Biochemist: The target is ferrous iron transport protein A from Verrucomicrobiales: MPPALADHRDSGNAMTLNQVKAGCDVQIRVLSGPSCDRLRDLGFCEELRIRKISDGRNLICSICGTRMAISRELADQVFVCPVG

The starting nanobody, numbered sequentially along its chain, is: QVQLVESGGGLVQAGGSLRLSCAASGIILSEVVNAWYRQDPGKQRALVARIWEDDRTTYDDSVKGRFTISRDNAKNTVHLQMNSLKPEDTAVYYCNAVDLRRKREYWGQGTQVTVSS

Backbone model:
Amino acid sequence: MPPALADHRDSGNAMTLNQVKAGCDVQIRVLSGPSCDRLRDLGFCEELRIRKISDGRNLICSICGTRMAISRELADQVFVCPVG
Amino acid sequence: QVQLVESGGGLVQAGGSLRLSCAASGIILSEVVNAWYRQDPGKQRALVARIWEDDRTTYDDSVKGRFTISRDNAKNTVHLQMNSLKPEDTAVYYCNAVDLRRKREYWGQGTQVTVSS
Repeated sequence: MPPALADHRDSGNAMTLNQVKAGCDVQIRVLSGPSCDRLRDLGFCEELRIRKISDGRNLICSICGTRMAISRELADQVFVCPVG
Repeated sequence: QVQLVESGGGLVQAGGSLRLSCAASGIILSEVVNAWYRQDPGKQRALVARIWEDDRTTYDDSVKGRFTISRDNAKNTVHLQMNSLKPEDTAVYYCNAVDLRRKREYWGQGTQVTVSS
């Protein structure tokens, strides 16, 4: 698979982590918003794969095998694409 | 160089309307994700509305049905139509653009909206 094709497929599938269905794996494309430093402190970074585990007042996601809860406000600052 | 410049803010009575505009130079807004954020004194900026490259829109629950985000590709502007304004809508409103391909974000300087009773 040529690497250039992956870069062109992302614009039509982009969403924020807040919009992802529970149970889906996604890849972080961009962190953007007022709380990006806080997200990086929590271990979020570009190109990282994460799984959204549940929806609720707080989102639960798995990052590098660690479960964490984040607010919907933070999740709206994590731009992702579906994996696969 | 990328610039985002907000306009259209001001003082309005509760129940009134305002239309905010964000003019962009140095980027093509139809190729980026655009948003409006607002900031109360002493708080972090909060998302109000977002419009995606494919014209999908999302809104904060507190503004659904009252605010409408739109983009004019010919003028390279994004707008926020604000109806049925409430005193709690008082804030500085910021234009935001996110370029997913270049992994960059841009912010305007903000425009004040004040809603009086």

Structural biologist: Nothing here comes from a binding experiment; the structures and outcomes are all computed predictions.

Biochemist: What consequence do R50H, D54G and L100Y together have for binding?

Structural biologist: Binding is predicted to weaken. In the starting binder's CDR2, Arg50 forms a salt bridge and a backbone hydrogen bond with target Asp76 and lies against Phe79, while Asp54 only grazes Gly12. Leu100 in CDR3 rests on target Val30 and Phe79. The mutant has no reliable pose. Histidine may be too short to replace arginine, but the three effects cannot be separated.

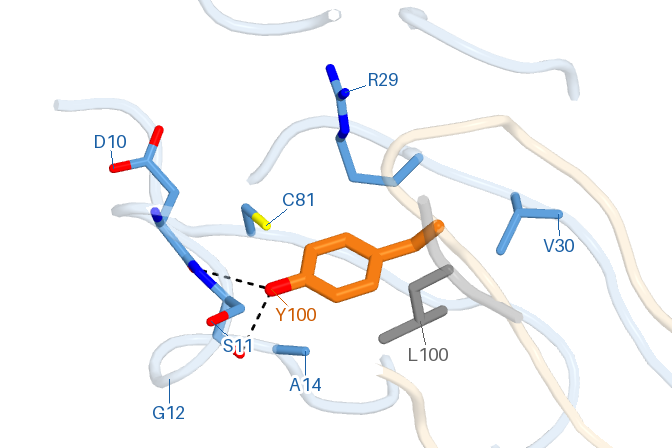
L100Y near target Ala14, Arg29 and Val30, with the old side chain gray, the new one orange and target residues blue. The close-ups each come from a single predicted structure, whose polar contacts are dashed; the discussion ignores those that don't recur across predictions.

Biochemist: Explain what V33G, T58R and N96D do.

Structural biologist: They severely impair predicted binding. The original residues, one in each CDR, only brush target Phe79, Gln19 and Ser32, respectively. The mutant cannot be placed with confidence, and such faint contacts do not explain why.

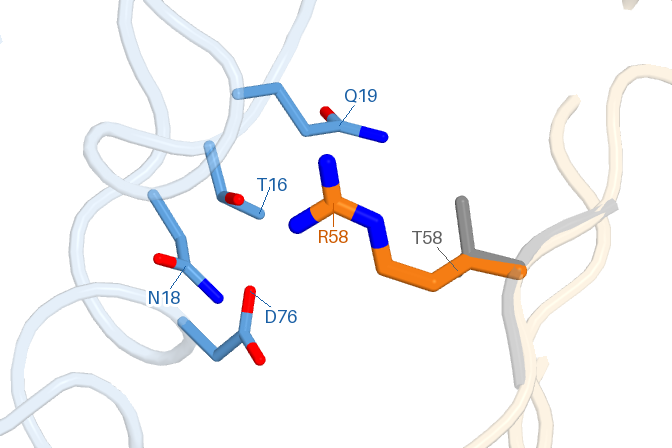
T58R laid onto the earlier pose, near target Thr16, Gln19 and Asp76.

Biochemist: Can you tell me whether R50G alone damages the interface?

Structural biologist: Yes, binding likely suffers badly. Glycine has no side chain to pair with target Asp76 or cover Phe79, and no dependable pose remains. That suggests Arg50 anchors the binder.

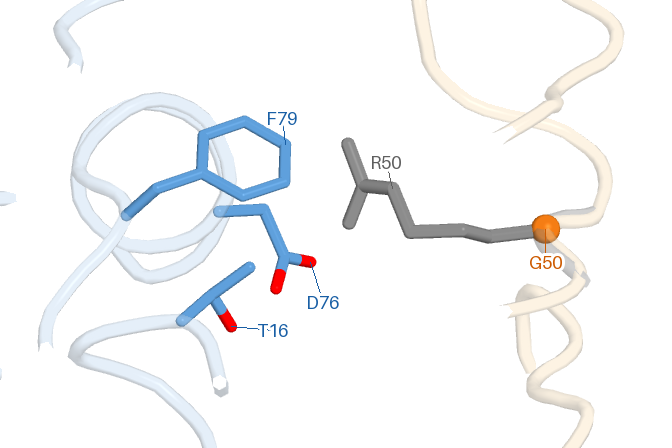
R50G laid onto the earlier pose, near target Asp76 and Phe79.

Biochemist: How does V33Y with N96D look?

Structural biologist: Poor; modelled binding deteriorates. Val33 and Asn96 sit at the fringes of target Phe79 and Ser32, and the mutant's placement is uncertain. Either the bulky ring or the new negative charge could be responsible.

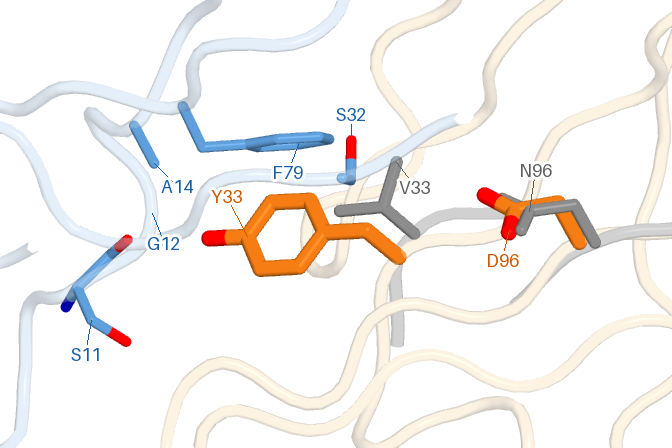
V33Y and N96D near target Ala14, Ser32 and Phe79.

Biochemist: Would N96Q with L100E be a step backward?

Structural biologist: No, more like standing still in the prediction. The longer Gln96 reaches target Ser32 with a hydrogen bond. Glu100 trades leucine's contacts with Val30 and Phe79 for Ala14 and a salt bridge to Arg29. Binder Val33 gains Phe79 and Trp52 gains Gln19, but Arg50 slips off Phe79. Gains and losses may cancel, and we keep the starting design.

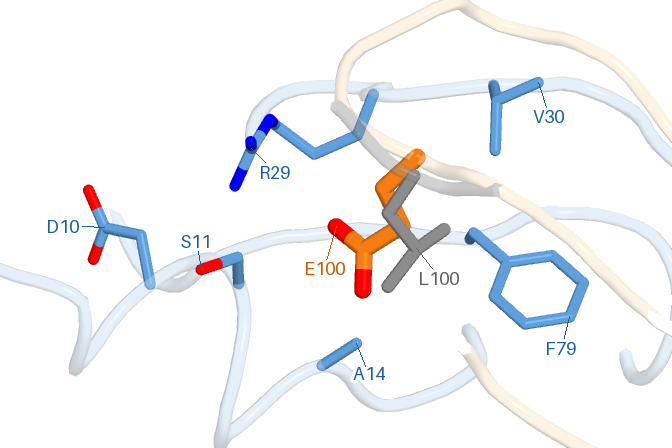
L100E near target Ala14, Arg29, Val30 and Phe79.

Biochemist: What follows from combining R50L, T58I and E105P?

Structural biologist: Much weaker predicted binding, with no trustworthy pose. Leucine cannot form Arg50's bonds to target Asp76. Proline cannot reproduce the hydrogen bonds from Glu105, in CDR3, to target Ser32 and the Gly33 backbone. Either loss could matter, and the effect of replacing Thr58, which skims Gln19, is unknown.

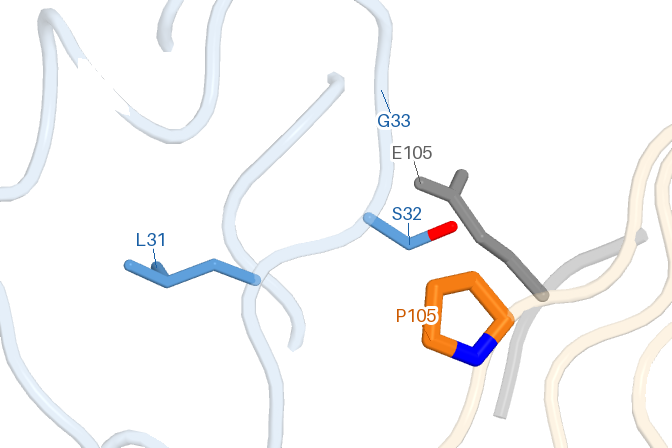
E105P beside target Leu31, Ser32 and Gly33.

Biochemist: Explain what W52F does to binding.

Structural biologist: It leaves predicted binding essentially unchanged. Trp52 in CDR2 covers target Ala14, Met15, Thr16 and Phe79. Phenylalanine keeps Ala14 and Thr16 and adds Gln19, while binder Val33 settles on Phe79 and Leu100 on Ala14. A smaller ring apparently suffices, but the replacement is not kept.

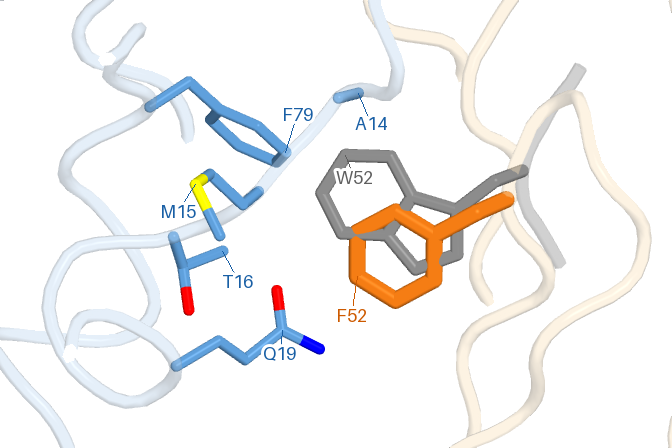
W52F among target Ala14, Met15, Thr16, Gln19 and Phe79.

Biochemist: Does E53M harm the interface?

Structural biologist: No, binding likely holds. Glu53 in CDR2 hardly reaches Ser11, in a target helix, whereas methionine nestles against it, and binder Val33 gains Phe79. That brings no clear advantage, so the starting design stays.

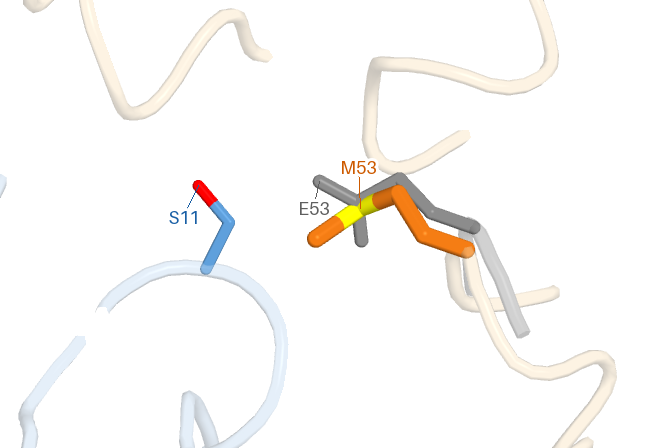
E53M beside target Ser11.

Biochemist: How does R50L with T58N look?

Structural biologist: Poor; predicted binding declines, and the pose is unresolved. Thr58 has only a marginal contact with target Gln19, so I suspect the loss of Arg50's bonds to Asp76, consistent with the glycine mutant.

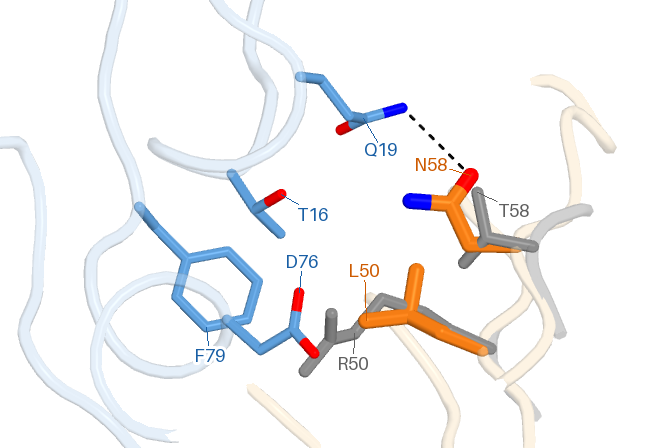
R50L and T58N near target Gln19, Asp76 and Phe79.

Biochemist: Would V33I, W52F and L100W set the binder back?

Structural biologist: No, they are a predicted step forward. Ile33 sits against target Phe79, which valine only grazes. Phe52 lies on Met15, Thr16 and Gln19, and Trp100 leaves Val30 and Phe79 to span Ala14, Arg29 and Cys81. Binder Lys103 shifts from Val30 to Glu46, and Arg56 loses its hydrogen bond to Ala14. Since W52F alone is neutral, the larger hydrophobic residues at 33 and 100 may be responsible, though neither is isolated. This becomes the best design so far.

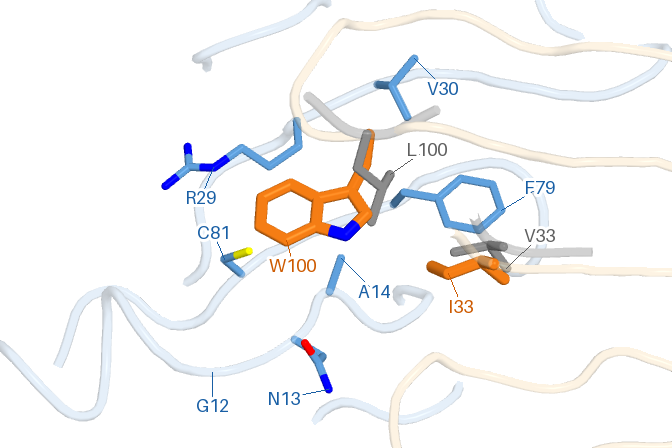
L100W and V33I near target Ala14, Arg29, Phe79 and Cys81.

Biochemist: On that design, what consequence do F52T and D54V have?

Structural biologist: Binding is expected to become far weaker, and no convincing pose emerges. Threonine probably cannot cover target Met15, Thr16 and Gln19 as the ring does. Asp54 scarcely meets Asn13, but valine there could also disturb the CDR2 turn.

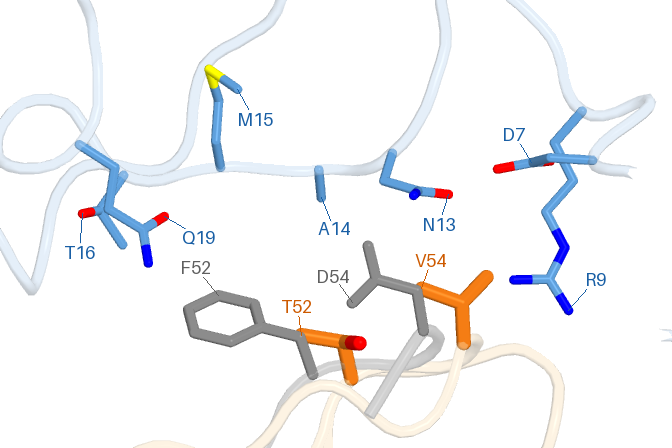
F52T and D54V near target Asn13, Met15, Thr16 and Gln19.

Biochemist: Explain the effect of W100F with K103Y.

Structural biologist: They greatly impair modelled binding, leaving the pose in doubt. Phenylalanine offers less surface than tryptophan to target Ala14, Arg29 and Cys81. Tyrosine removes the charge with which Lys103, in CDR3, pairs with target Glu47 while lying against Glu46. Either could contribute.

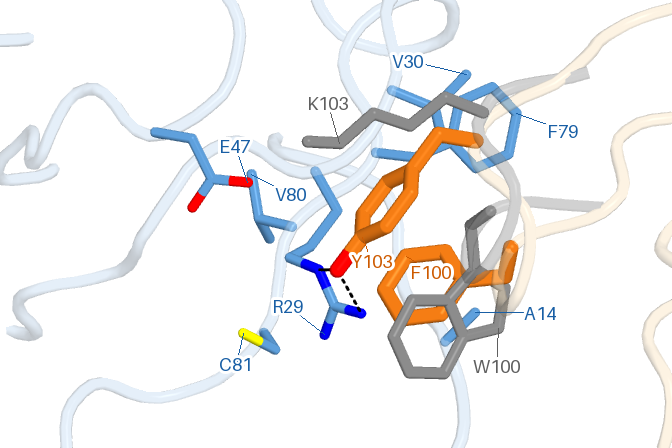
W100F and K103Y near target Arg29, Glu47 and Cys81.

Biochemist: Can you tell me whether R50K damages the interface?

Structural biologist: Yes, binding likely suffers heavily. In the best design so far, Arg50 hydrogen-bonds to the target's Asp76 backbone and leans on Phe79. With lysine there is no reliable pose, so positive charge alone seems insufficient.

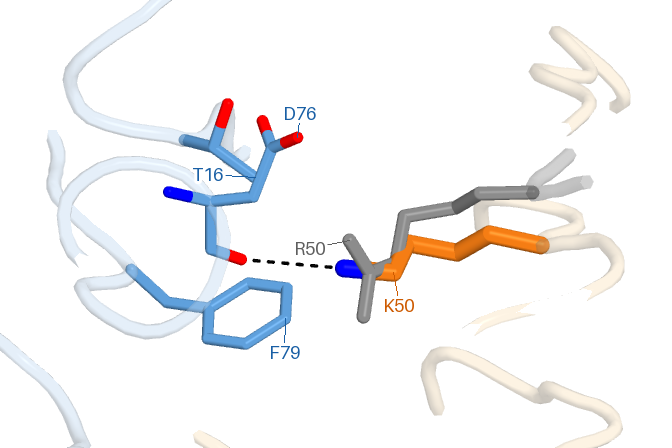
R50K near target Thr16, Asp76 and Phe79.

Biochemist: How does I28T with V98A look?

Structural biologist: Promising; predicted binding improves. Position 28 in CDR1 makes no lasting target contact either way. In CDR3, Val98 presses on target Ser32 and Phe79, whereas alanine just brushes Val30 and Ser32. Binder Phe52 moves from Met15, Thr16 and Gln19 onto Ala14 and Phe79, and Arg56 regains its hydrogen bond to the Ala14 backbone. The smaller residue may let the binder reseat, although Thr28 could contribute. Both replacements carry forward.

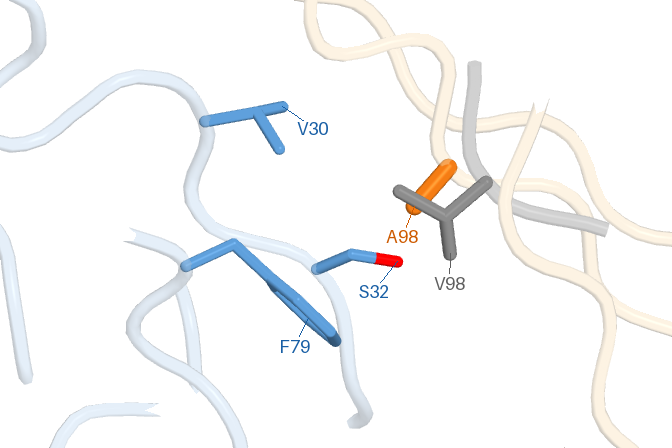
V98A near target Val30, Ser32 and Phe79.

Biochemist: Would R50K be a step backward in this new background?

Structural biologist: Yes, predicted binding worsens. Lysine keeps the hydrogen bond to the target's Asp76 backbone and the contact with Phe79, and both it and binder Phe52 gain Thr16. Those contacts do not explain the decline; perhaps arginine's flat guanidinium group fits better.

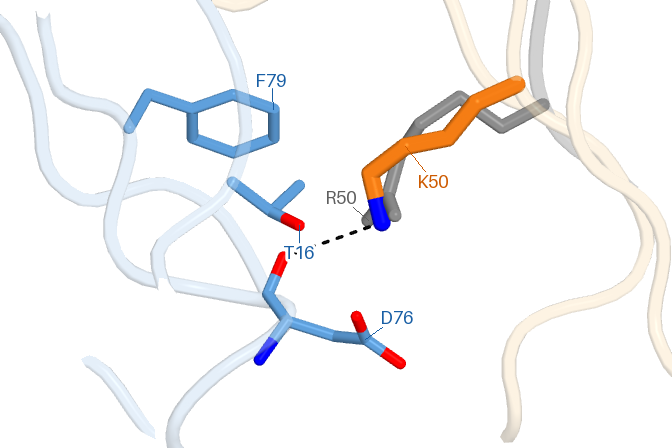
R50K beside target Thr16, Asp76 and Phe79.

Biochemist: What consequence does E53M have now?

Structural biologist: Binding is predicted to strengthen. Glu53 only skirts target Gly12 and Ala14, while methionine rests on Ser11. An uncharged side chain may suit this stretch near target Asp7 and Asp10. The same replacement is neutral in the starting design, so its benefit seems to depend on the surrounding changes. This is now the best design so far.

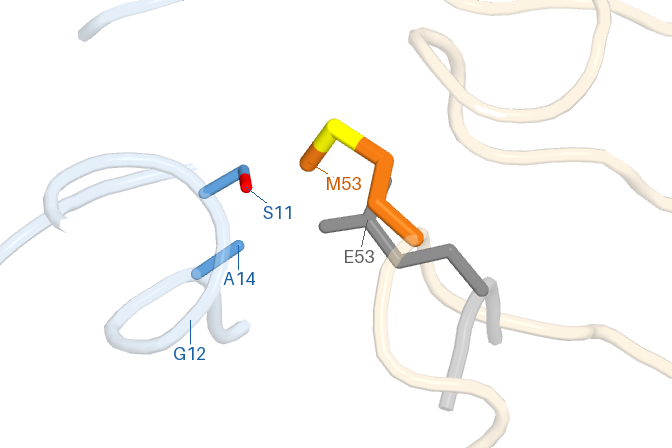
E53M near target Ser11, Gly12 and Ala14.

Biochemist: Explain what I33Y and R104K do.

Structural biologist: They sharply impair predicted binding. Tyr33 keeps isoleucine's contact with target Phe79 and extends to Ala14 and Val30. Binder Trp100 gains Val30 but loses Ala14, Phe79 and Val80. Position 104 in CDR3 only grazes Val30 with either residue, so my inference is that tyrosine crowds out the tryptophan.

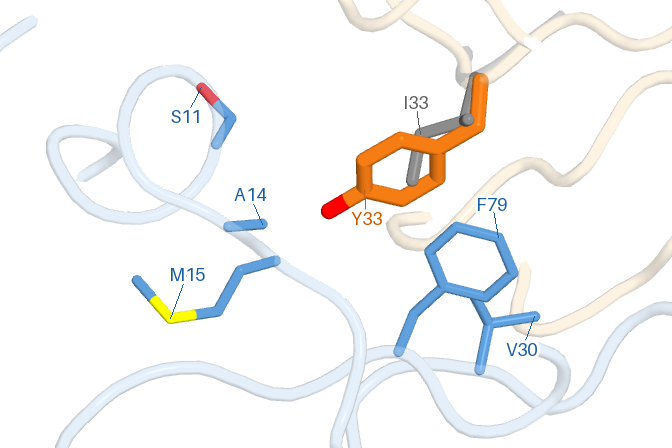
I33Y near target Ala14, Val30 and Phe79.

Biochemist: With Met53 in place, does R50K damage the interface?

Structural biologist: Yes, binding likely suffers greatly. Arginine holds the target's Asp76 backbone and Phe79, but lysine makes no persistent target contact. Again, arginine's reach and shape seem to matter.

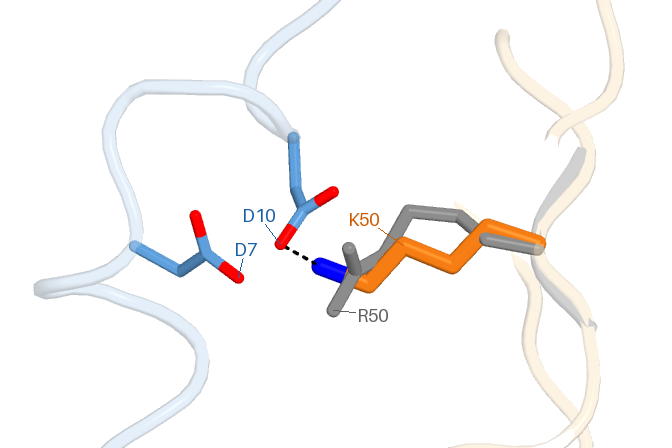
R50K with the old binder laid onto the new pose, showing target Asp7 and Asp10.

Biochemist: Which design is best overall?

Structural biologist: The one carrying I28T, V33I, W52F, E53M, V98A and L100W, predicted to bind far better than the start, with a confidently modelled interface: QVQLVESGGGLVQAGGSLRLSCAASGITLSEVINAWYRQDPGKQRALVARIFMDDRTTYDDSVKGRFTISRDNAKNTVHLQMNSLKPEDTAVYYCNAADWRRKREYWGQGTQVTVSS

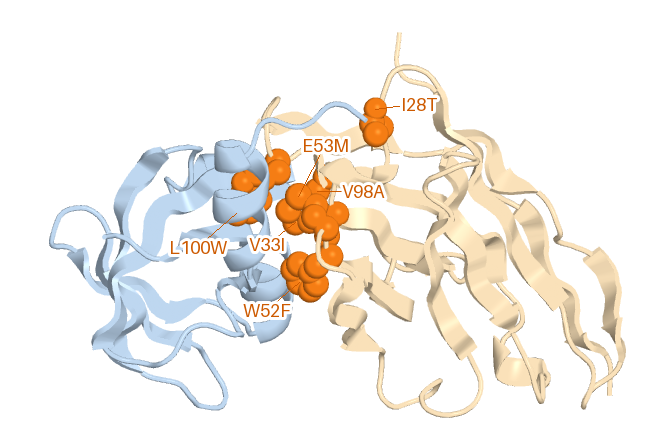
The final complex, with the target pale blue, the binder pale orange and side chains that differ from the start as orange spheres.

Biochemist: What does this target want from a binder?

Structural biologist: The predictions favor hydrophobic cover around target Phe79 and Ala14: a medium side chain such as Ile33, an aromatic ring at 52, and a broad Trp100 that also reaches Asp10, Arg29, Val80 and Cys81. Met53 adds contact with Ser11, and a small residue at 98 may leave room to settle.

Among polar contacts, they most clearly favor Arg50, bonded to the target's Asp76 backbone. The best design also has Arg56 bonded to the Ala14 backbone, Lys103 paired with Glu47, Asn96 and Glu105 bonded to Ser32, and framework Tyr37, Arg45 and Trp107 against Gly33 and Pro34, though none of these is tested alone.

Above all, the predictions argue against replacing Arg50, even with lysine. More tentatively, because the replacements come in combinations, they disfavor glycine or tyrosine at 33, aspartate at 96, and losing the ring at 52, the positive charge at 103 or the hydrogen bonds at 105.